Researcher: The target is CheY-P phosphatase CheC: MPPVLSESQCRHLRMIFERGAAAASLALSRWLGEDVRLSISEVEQVDLAEAAGVLGPAEALVAACAMGLSGPLGGQILLVFEDRAGLALADLLLRQPPGTAKDWGELERSAAMETTNIVGCAYLNALAAHLPGGLAKPDGGDGPGEELVPSPPTFLHEFAGSLLEFALMDQALELDRVLLVHTAFATGRRELSLDWTLLFVPDHASLRALAGAIGELESH

The starting minibinder is: SEYDKYKSLSSDEFYDMYKAFADKMSDADDFYKLVDFEELKGKNIDEQFDYLEEKRKEYKEKVKSQ

In silico complex, binder last:
Amino acid sequence: MPPVLSESQCRHLRMIFERGAAAASLALSRWLGEDVRLSISEVEQVDLAEAAGVLGPAEALVAACAMGLSGPLGGQILLVFEDRAGLALADLLLRQPPGTAKDWGELERSAAMETTNIVGCAYLNALAAHLPGGLAKPDGGDGPGEELVPSPPTFLHEFAGSLLEFALMDQALELDRVLLVHTAFATGRRELSLDWTLLFVPDHASLRALAGAIGELESH
Amino acid sequence: SEYDKYKSLSSDEFYDMYKAFADKMSDADDFYKLVDFEELKGKNIDEQFDYLEEKRKEYKEKVKSQ
Repeated sequence: MPPVLSESQCRHLRMIFERGAAAASLALSRWLGEDVRLSISEVEQVDLAEAAGVLGPAEALVAACAMGLSGPLGGQILLVFEDRAGLALADLLLRQPPGTAKDWGELERSAAMETTNIVGCAYLNALAAHLPGGLAKPDGGDGPGEELVPSPPTFLHEFAGSLLEFALMDQALELDRVLLVHTAFATGRRELSLDWTLLFVPDHASLRALAGAIGELESH
Repeated sequence: SEYDKYKSLSSDEFYDMYKAFADKMSDADDFYKLVDFEELKGKNIDEQFDYLEEKRKEYKEKVKSQ
């Protein structure tokens, strides 16, 4: 299946998402009271079935937070954690020693959802601020044009193989492409580091809008 | 239930949506091999949800025992 975004456009998105990661790093550092660093290792465009395979073995438990998109972009964002890594992150955010949380209680779920809100908003704001021509129309249409306001996150605790059904099934007929934003999380305290994947799943119109906005200014 | 958001669909509408998604995913996810789609198609909407929830529980038990 031919890609909608080129490799060059995916590299450009990586640079834009790095700015979002920097903003998210600042917000998470303020929450934790210590240095947090997010960085983007790669942005890939894959089809939906390939995205399922990247989440891990189909039988592995994962935690995910999903946010719906509205405004200049439609679709979904999912932030996916391997289960033990997600619980370790929750311990850190709740100021607990690693290994404290054994399951996803209300506090752990809330920590994951707030992390997803911070990270998702930072990445979407970076898209709005750094795309040539912007996502908003200069004609002064709906809203200020730069705000991508996702819905509040919802929490899922599922096998990696079933996650996408519960998150995306009602939109799947209009979705064939997923942008995988591979993110490394690190903090100096206890030298915790982990990888997580943010799935950016634009609807068909939004993916085409991104392709138009990015590909028109490929220079340097 | 994660399926409750679909309760306004007819059973045929839910089946068609579910089958289309399962067909996209079946090479990547062995769960869909546990679903008897002929049996699913024959159920009303509430029975379809119950059937799939039971299959999800069955799959989780199967994976935990391995």

Modeller: The structures and binding effects here, however plausible, are computed rather than measured.

Researcher: Binder Phe21 rests against target Leu164, Glu165, Met169 and Ala172. Does lysine in its place make a better binder?

Modeller: No, a far worse one is predicted, with no reliable bound structure. This largely hydrophobic patch probably disfavors a buried charge.

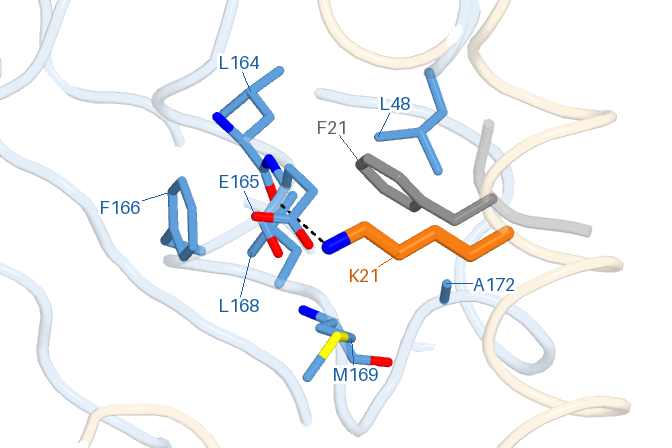
Lysine in place of Phe21 near target Leu164 and Met169, with the old side chain gray, the new orange and the target blue. Here and below, any dashes link polar atoms that lie close in one sampled model; some don't hold up in repeat predictions, and the text doesn't count them.

Researcher: Binder Lys24 pairs with target Asp176, while Tyr32 and Arg56 both bond to target Glu165. Would leucine, methionine and valine in their respective places be a step backward?

Modeller: Yes, predicted binding worsens sharply, and placement becomes uncertain. Losing those polar bonds may be responsible.

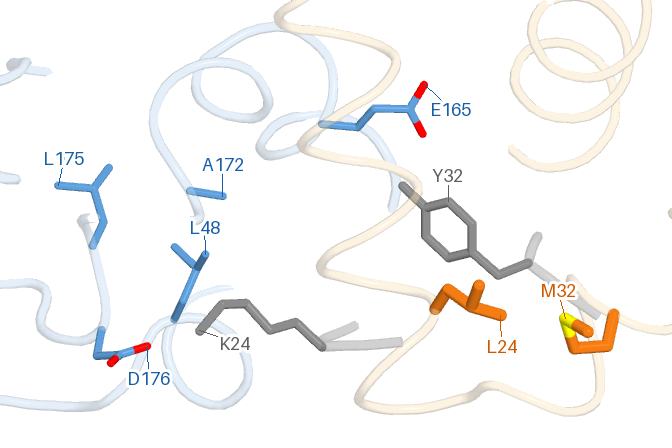
Leucine and methionine in place of Lys24 and Tyr32, overlaid on the earlier pose near target Asp176 and Glu165.

Researcher: Binder Tyr6 and Met17 both touch target Met169 and Asp170. What is the net effect of phenylalanine in place of each?

Modeller: Essentially none is predicted. Both rings retain those neighbors, and added packing on target Phe166 and Leu173 may offset Tyr6's lost backbone hydrogen bond.

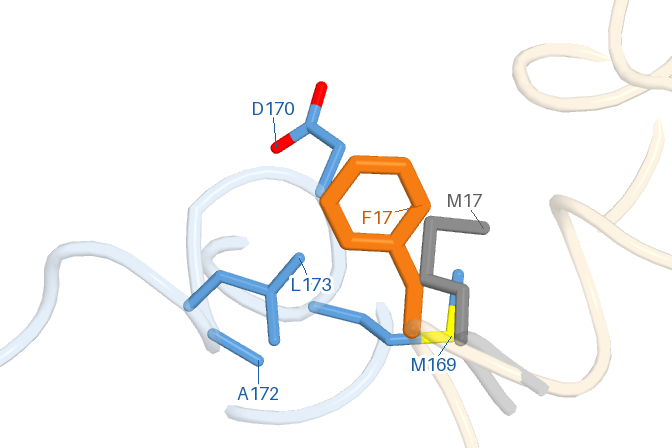
Phenylalanine in place of Met17 near target Met169 and Leu173.

Researcher: Binder Tyr18 hydrogen-bonds to target Glu165 and touches Met169. Claim: asparagine in its place binds better. Agree or disagree?

Modeller: Agree, it is predicted to bind better and becomes the template, the design that edits build on. Asn18 keeps only Met169, while binder Ala20 and Lys24 gain contacts with target Ala172, suggesting the helix resettles.

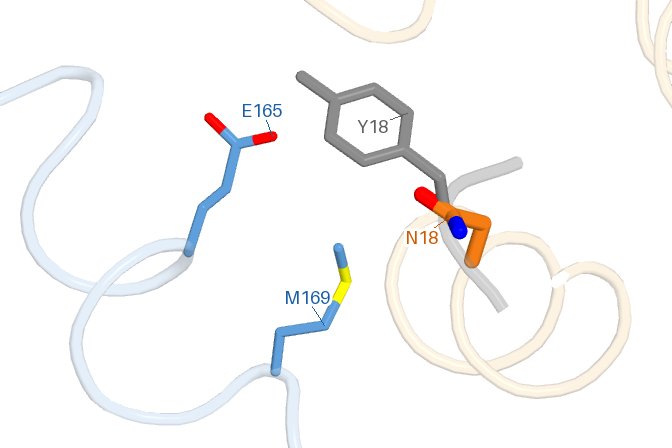
Asparagine in place of Tyr18 near target Glu165 and Met169.

Researcher: Binder Met25 touches target Leu48 and Ala52, and Asp29 sits near the target's like-charged Glu165. Would histidine in place of Met25 and tyrosine in place of Asp29 help?

Modeller: Probably not; the prediction looks far worse. No dependable complex emerges to explain why.

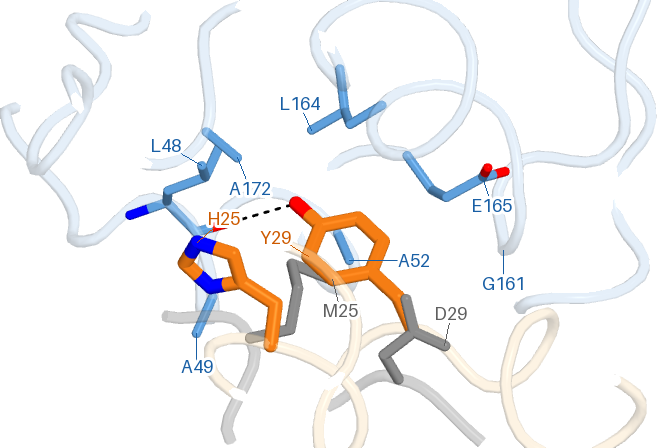
Histidine and tyrosine in place of Met25 and Asp29 near target Leu48 and Glu165.

Researcher: Binder Ala28 touches target Ala49. Does serine there, with tyrosine in place of Asp29, improve binding?

Modeller: No, modelled binding is worse. Tyr29 meets target Gly161 and hydrogen-bonds to Ser162, but binder Phe31 and Tyr32 lose packing against Glu165, which may cost more.

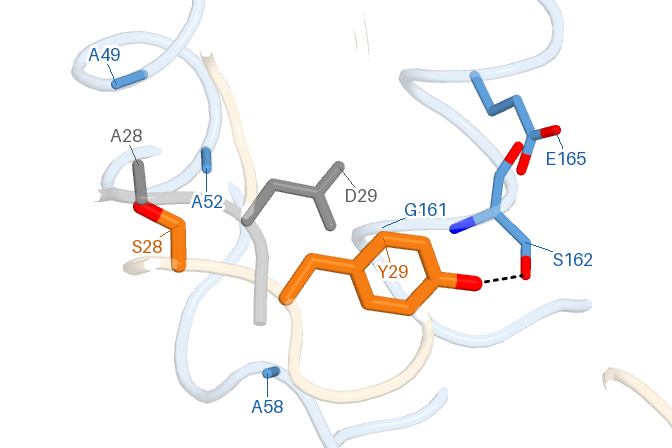
Serine and tyrosine in place of Ala28 and Asp29 near target Ala49 and Ser162.

Researcher: Binder Glu2 lies against target Phe166. Would proline in its place be a step backward?

Modeller: Yes, predicted binding worsens. Proline still touches Phe166, so the contacts offer no clear explanation.

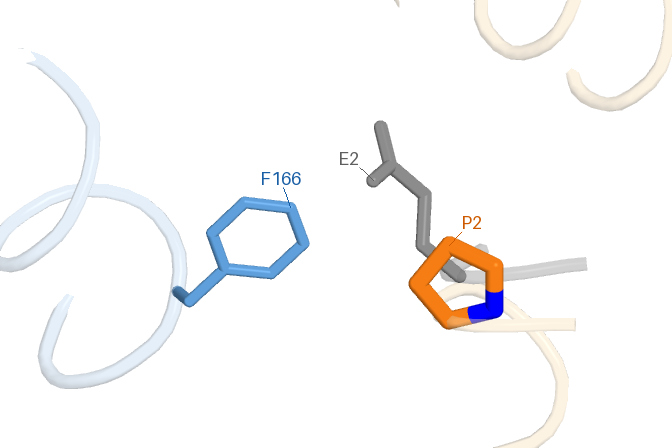
Proline in place of Glu2 near target Phe166.

Researcher: Binder Glu2, Met25 and Ala28 touch target Phe166, Leu48 and Ala49, respectively. What is the net effect of lysine, arginine and glycine in their places?

Modeller: A large predicted loss, without a trustworthy pose. Charge beside Leu48 or a helix loosened by glycine could contribute.

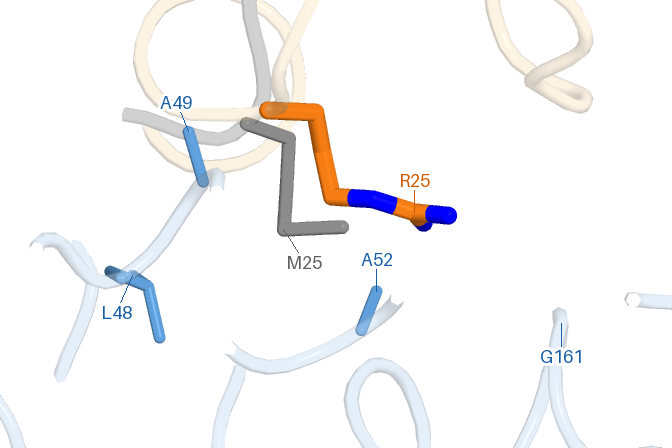
Arginine in place of Met25 near target Leu48 and Ala52.

Researcher: Binder Glu2 contacts target Phe166, and Tyr3 grazes Met169. Claim: alanine and arginine in their respective places improve binding. Agree?

Modeller: Disagree; computed binding is far worse. Neither replacement holds a steady contact, so this end of the binder probably loses its grip.

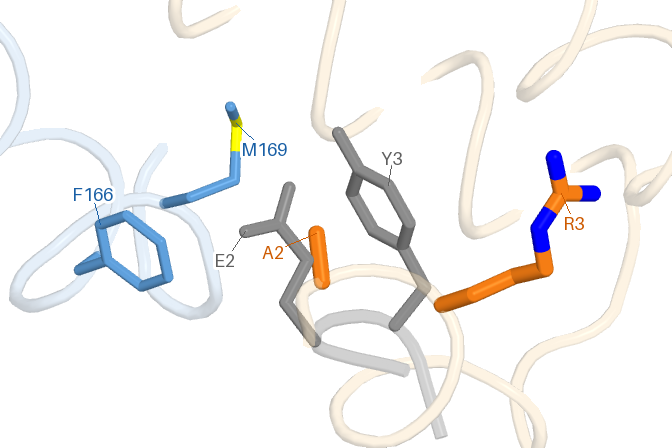
Alanine and arginine in place of Glu2 and Tyr3 near target Phe166 and Met169.

Researcher: Binder Tyr6 touches target Met169 and Asp170, Asp29 neighbors Glu165, and Val63 meets Glu59 and Phe159. Would phenylalanine, isoleucine and lysine, respectively, help?

Modeller: Probably not; predicted binding falls steeply, and docking is uncertain. Phe6 is tolerated in an earlier combination, which casts suspicion on the other two.

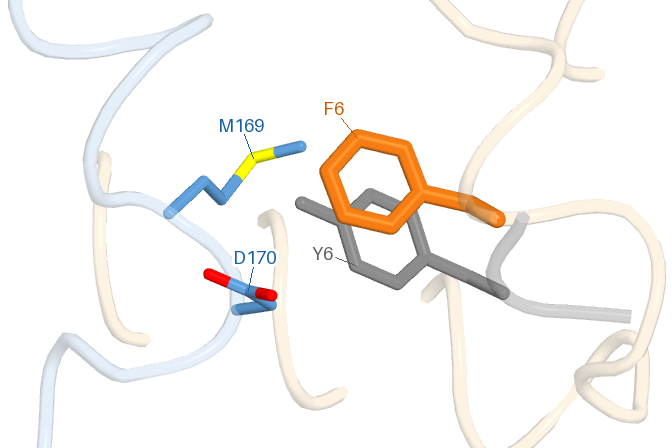
Phenylalanine in place of Tyr6 near target Met169 and Asp170.

Researcher: Binder Phe21 now nestles among target Leu48, Leu164, Glu165, Leu168, Met169 and Ala172. Does leucine in its place make a better binder?

Modeller: No, a much worse one is expected, with no convincing pose. Since lysine also fails, the site seems to need the ring's size and shape as well as hydrophobicity.

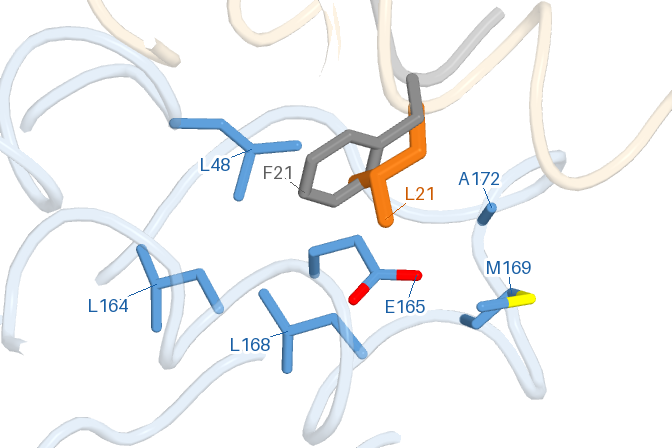
Leucine in place of Phe21 near target Leu164, Leu168 and Met169.

Researcher: Binder Ala20 touches target Ala172, Lys24 bonds to the backbone of Ala172 and Leu175, and Met25 meets Leu48. Would glutamate, histidine and phenylalanine, respectively, be a step backward?

Modeller: Yes, modelled binding worsens greatly, leaving no credible complex. Lost hydrogen bonds or crowding are possible causes.

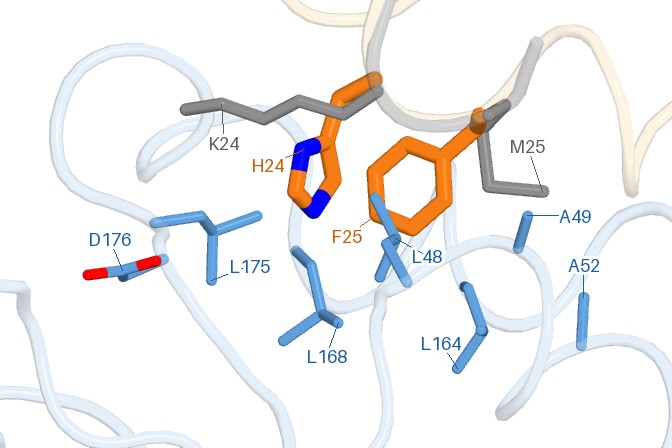
Histidine and phenylalanine in place of Lys24 and Met25, overlaid on the earlier pose near target Leu48 and Leu175.

Researcher: Binder Asn18 touches target Met169, Met25 meets Leu48 and Ala52, and Asp29 neighbors Glu165. What is the net effect of tyrosine, histidine and tyrosine in their places?

Modeller: A predicted net gain, making this the template. Tyr18 regains its bond to target Glu165, His25 touches Leu48, and Tyr29 covers Ala58, Glu59 and Gly161 while hydrogen-bonding to Ser162. The same His25 and Tyr29 fare very poorly alongside Asn18, so their value depends on Tyr18, perhaps as an anchor.

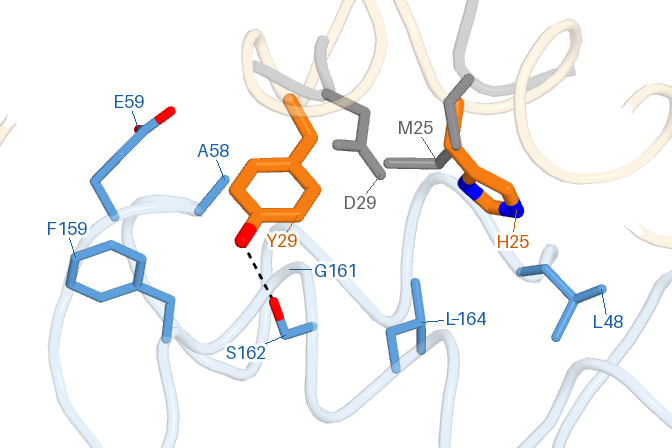
Histidine and tyrosine in place of Met25 and Asp29 near target Leu48 and Ser162, with the old binder overlaid on the new pose.

Researcher: Binder Tyr3 bonds to target Glu165, Ala28 grazes Ala58, and Val63 touches Glu59 and Phe159. Claim: methionine, valine and tryptophan, respectively, bind better. Agree?

Modeller: Disagree; predicted binding is worse. Trp63 reaches no new partners and Val28 stays peripheral. Met3 touches target Phe166 but loses the Glu165 bond, a plausible cost.

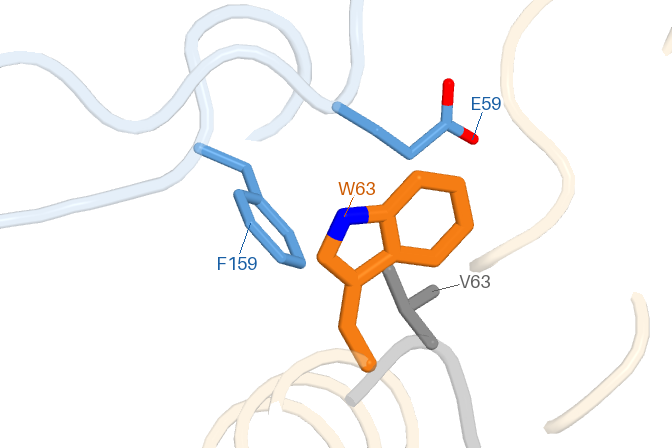
Tryptophan in place of Val63 near target Glu59 and Phe159.

Researcher: Binder Glu2 touches target Phe166, and Ala28 skims Ala58. Would phenylalanine in place of Glu2 and serine in place of Ala28 help?

Modeller: Probably, yes; the prediction improves, and this becomes the template. Phe2 spreads across target Leu156, Glu158, Ser162 and Phe166, while Ser28 makes little contact. The ring is the likelier contributor, though neither replacement is tested alone.

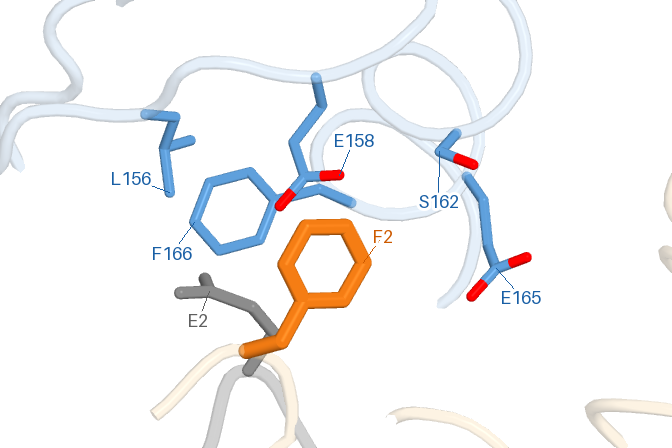
Phenylalanine in place of Glu2 near target Leu156 and Phe166.

Researcher: Binder Phe2 holds that patch, and Tyr29 bonds to target Ser162. Does tyrosine in place of Phe2, with phenylalanine in place of Tyr29, improve binding?

Modeller: No, computed binding is far worse. Tyr2 bonds to the target's Ser162 backbone but leaves Leu156, while Phe29 keeps its packing without the hydrogen bond. Hydroxyl placement apparently matters at one or both sites.

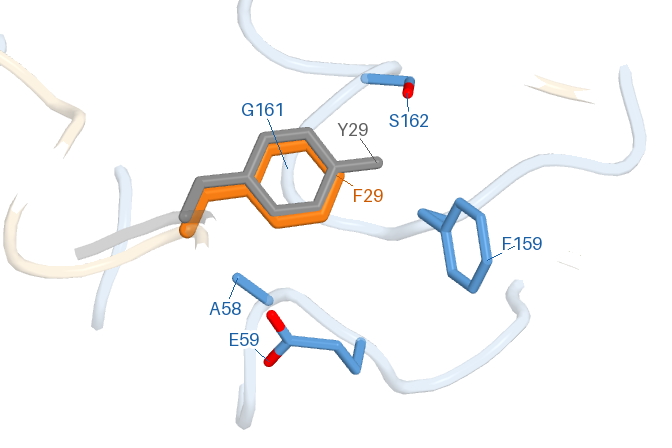
Phenylalanine in place of Tyr29 near target Phe159 and Ser162.

Researcher: Binder Tyr6 touches target Met169 and bonds to Asp170's backbone. Would leucine in its place be a step backward?

Modeller: Yes, predicted binding drops sharply. Leu6 retains only Met169, and binder Tyr3 loses its Glu165 bond, suggesting that the ring helps position this loop.

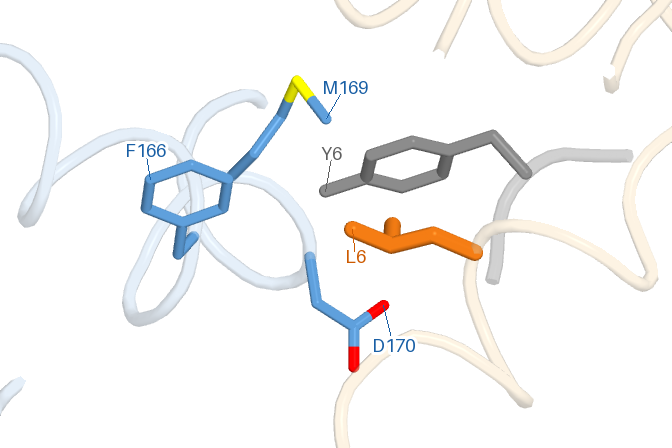
Leucine in place of Tyr6 near target Met169 and Asp170.

Researcher: Binder Lys24 brushes target Ala172, and Tyr32 bonds to Glu165. What is the net effect of glutamate and arginine in their respective places?

Modeller: A large predicted loss, with no settled pose. Arginine may not reproduce tyrosine's bonding geometry, and glutamate may be repelled by this acidic surface.

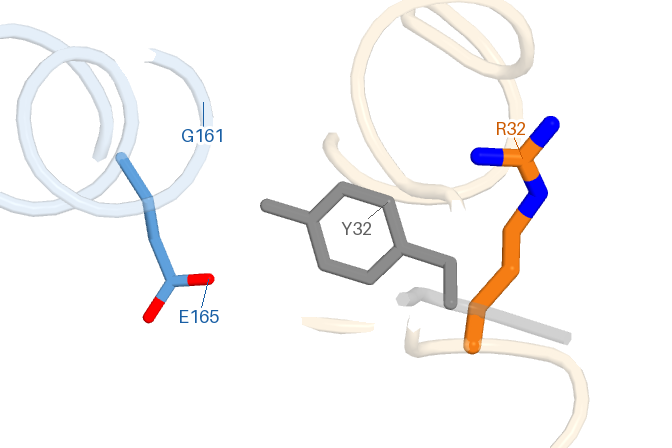
Arginine in place of Tyr32, overlaid on the earlier pose near target Gly161 and Glu165.

Researcher: Which design is best overall?

Modeller: The template carrying Phe2, His25, Ser28 and Tyr29, with Tyr18 restored, is predicted to bind far better than the start, with a confidently modelled interface: SFYDKYKSLSSDEFYDMYKAFADKHSDSYDFYKLVDFEELKGKNIDEQFDYLEEKRKEYKEKVKSQ

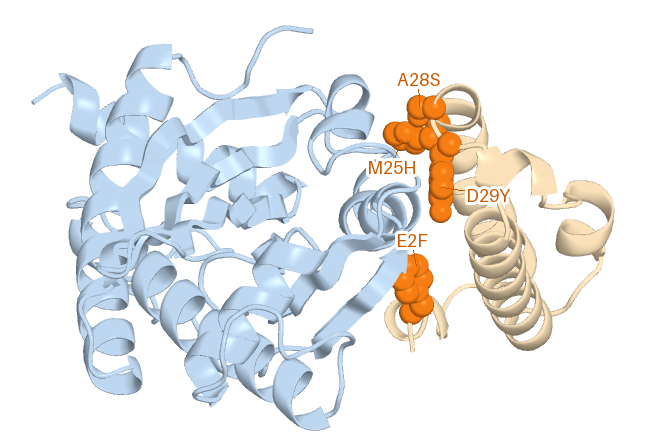
The final complex, with the target pale blue, the binder pale orange and side chains differing from the start as orange spheres.

Researcher: What does this target want from a binder?

Modeller: The predictions favor aromatic rings along the target helix spanning Gly161 to Ala172. Binder Phe21 fits against Leu168 and Met169, Phe2 spans Leu156 and Phe166, and a ring at position 6 covers Met169 and Asp170. They also favor tyrosines at binder positions 3, 18 and 32 bonding to target Glu165, and at 29 bonding to Ser162, provided Tyr18 is present. Binder Lys5 complements the target's acidic Asp170, as Arg56 and Lys60 do Glu158.

They disfavor leucine at binder positions 6 or 21, lysine at 21, and combinations that strip away the hydrogen bonds to Glu165 or Ser162.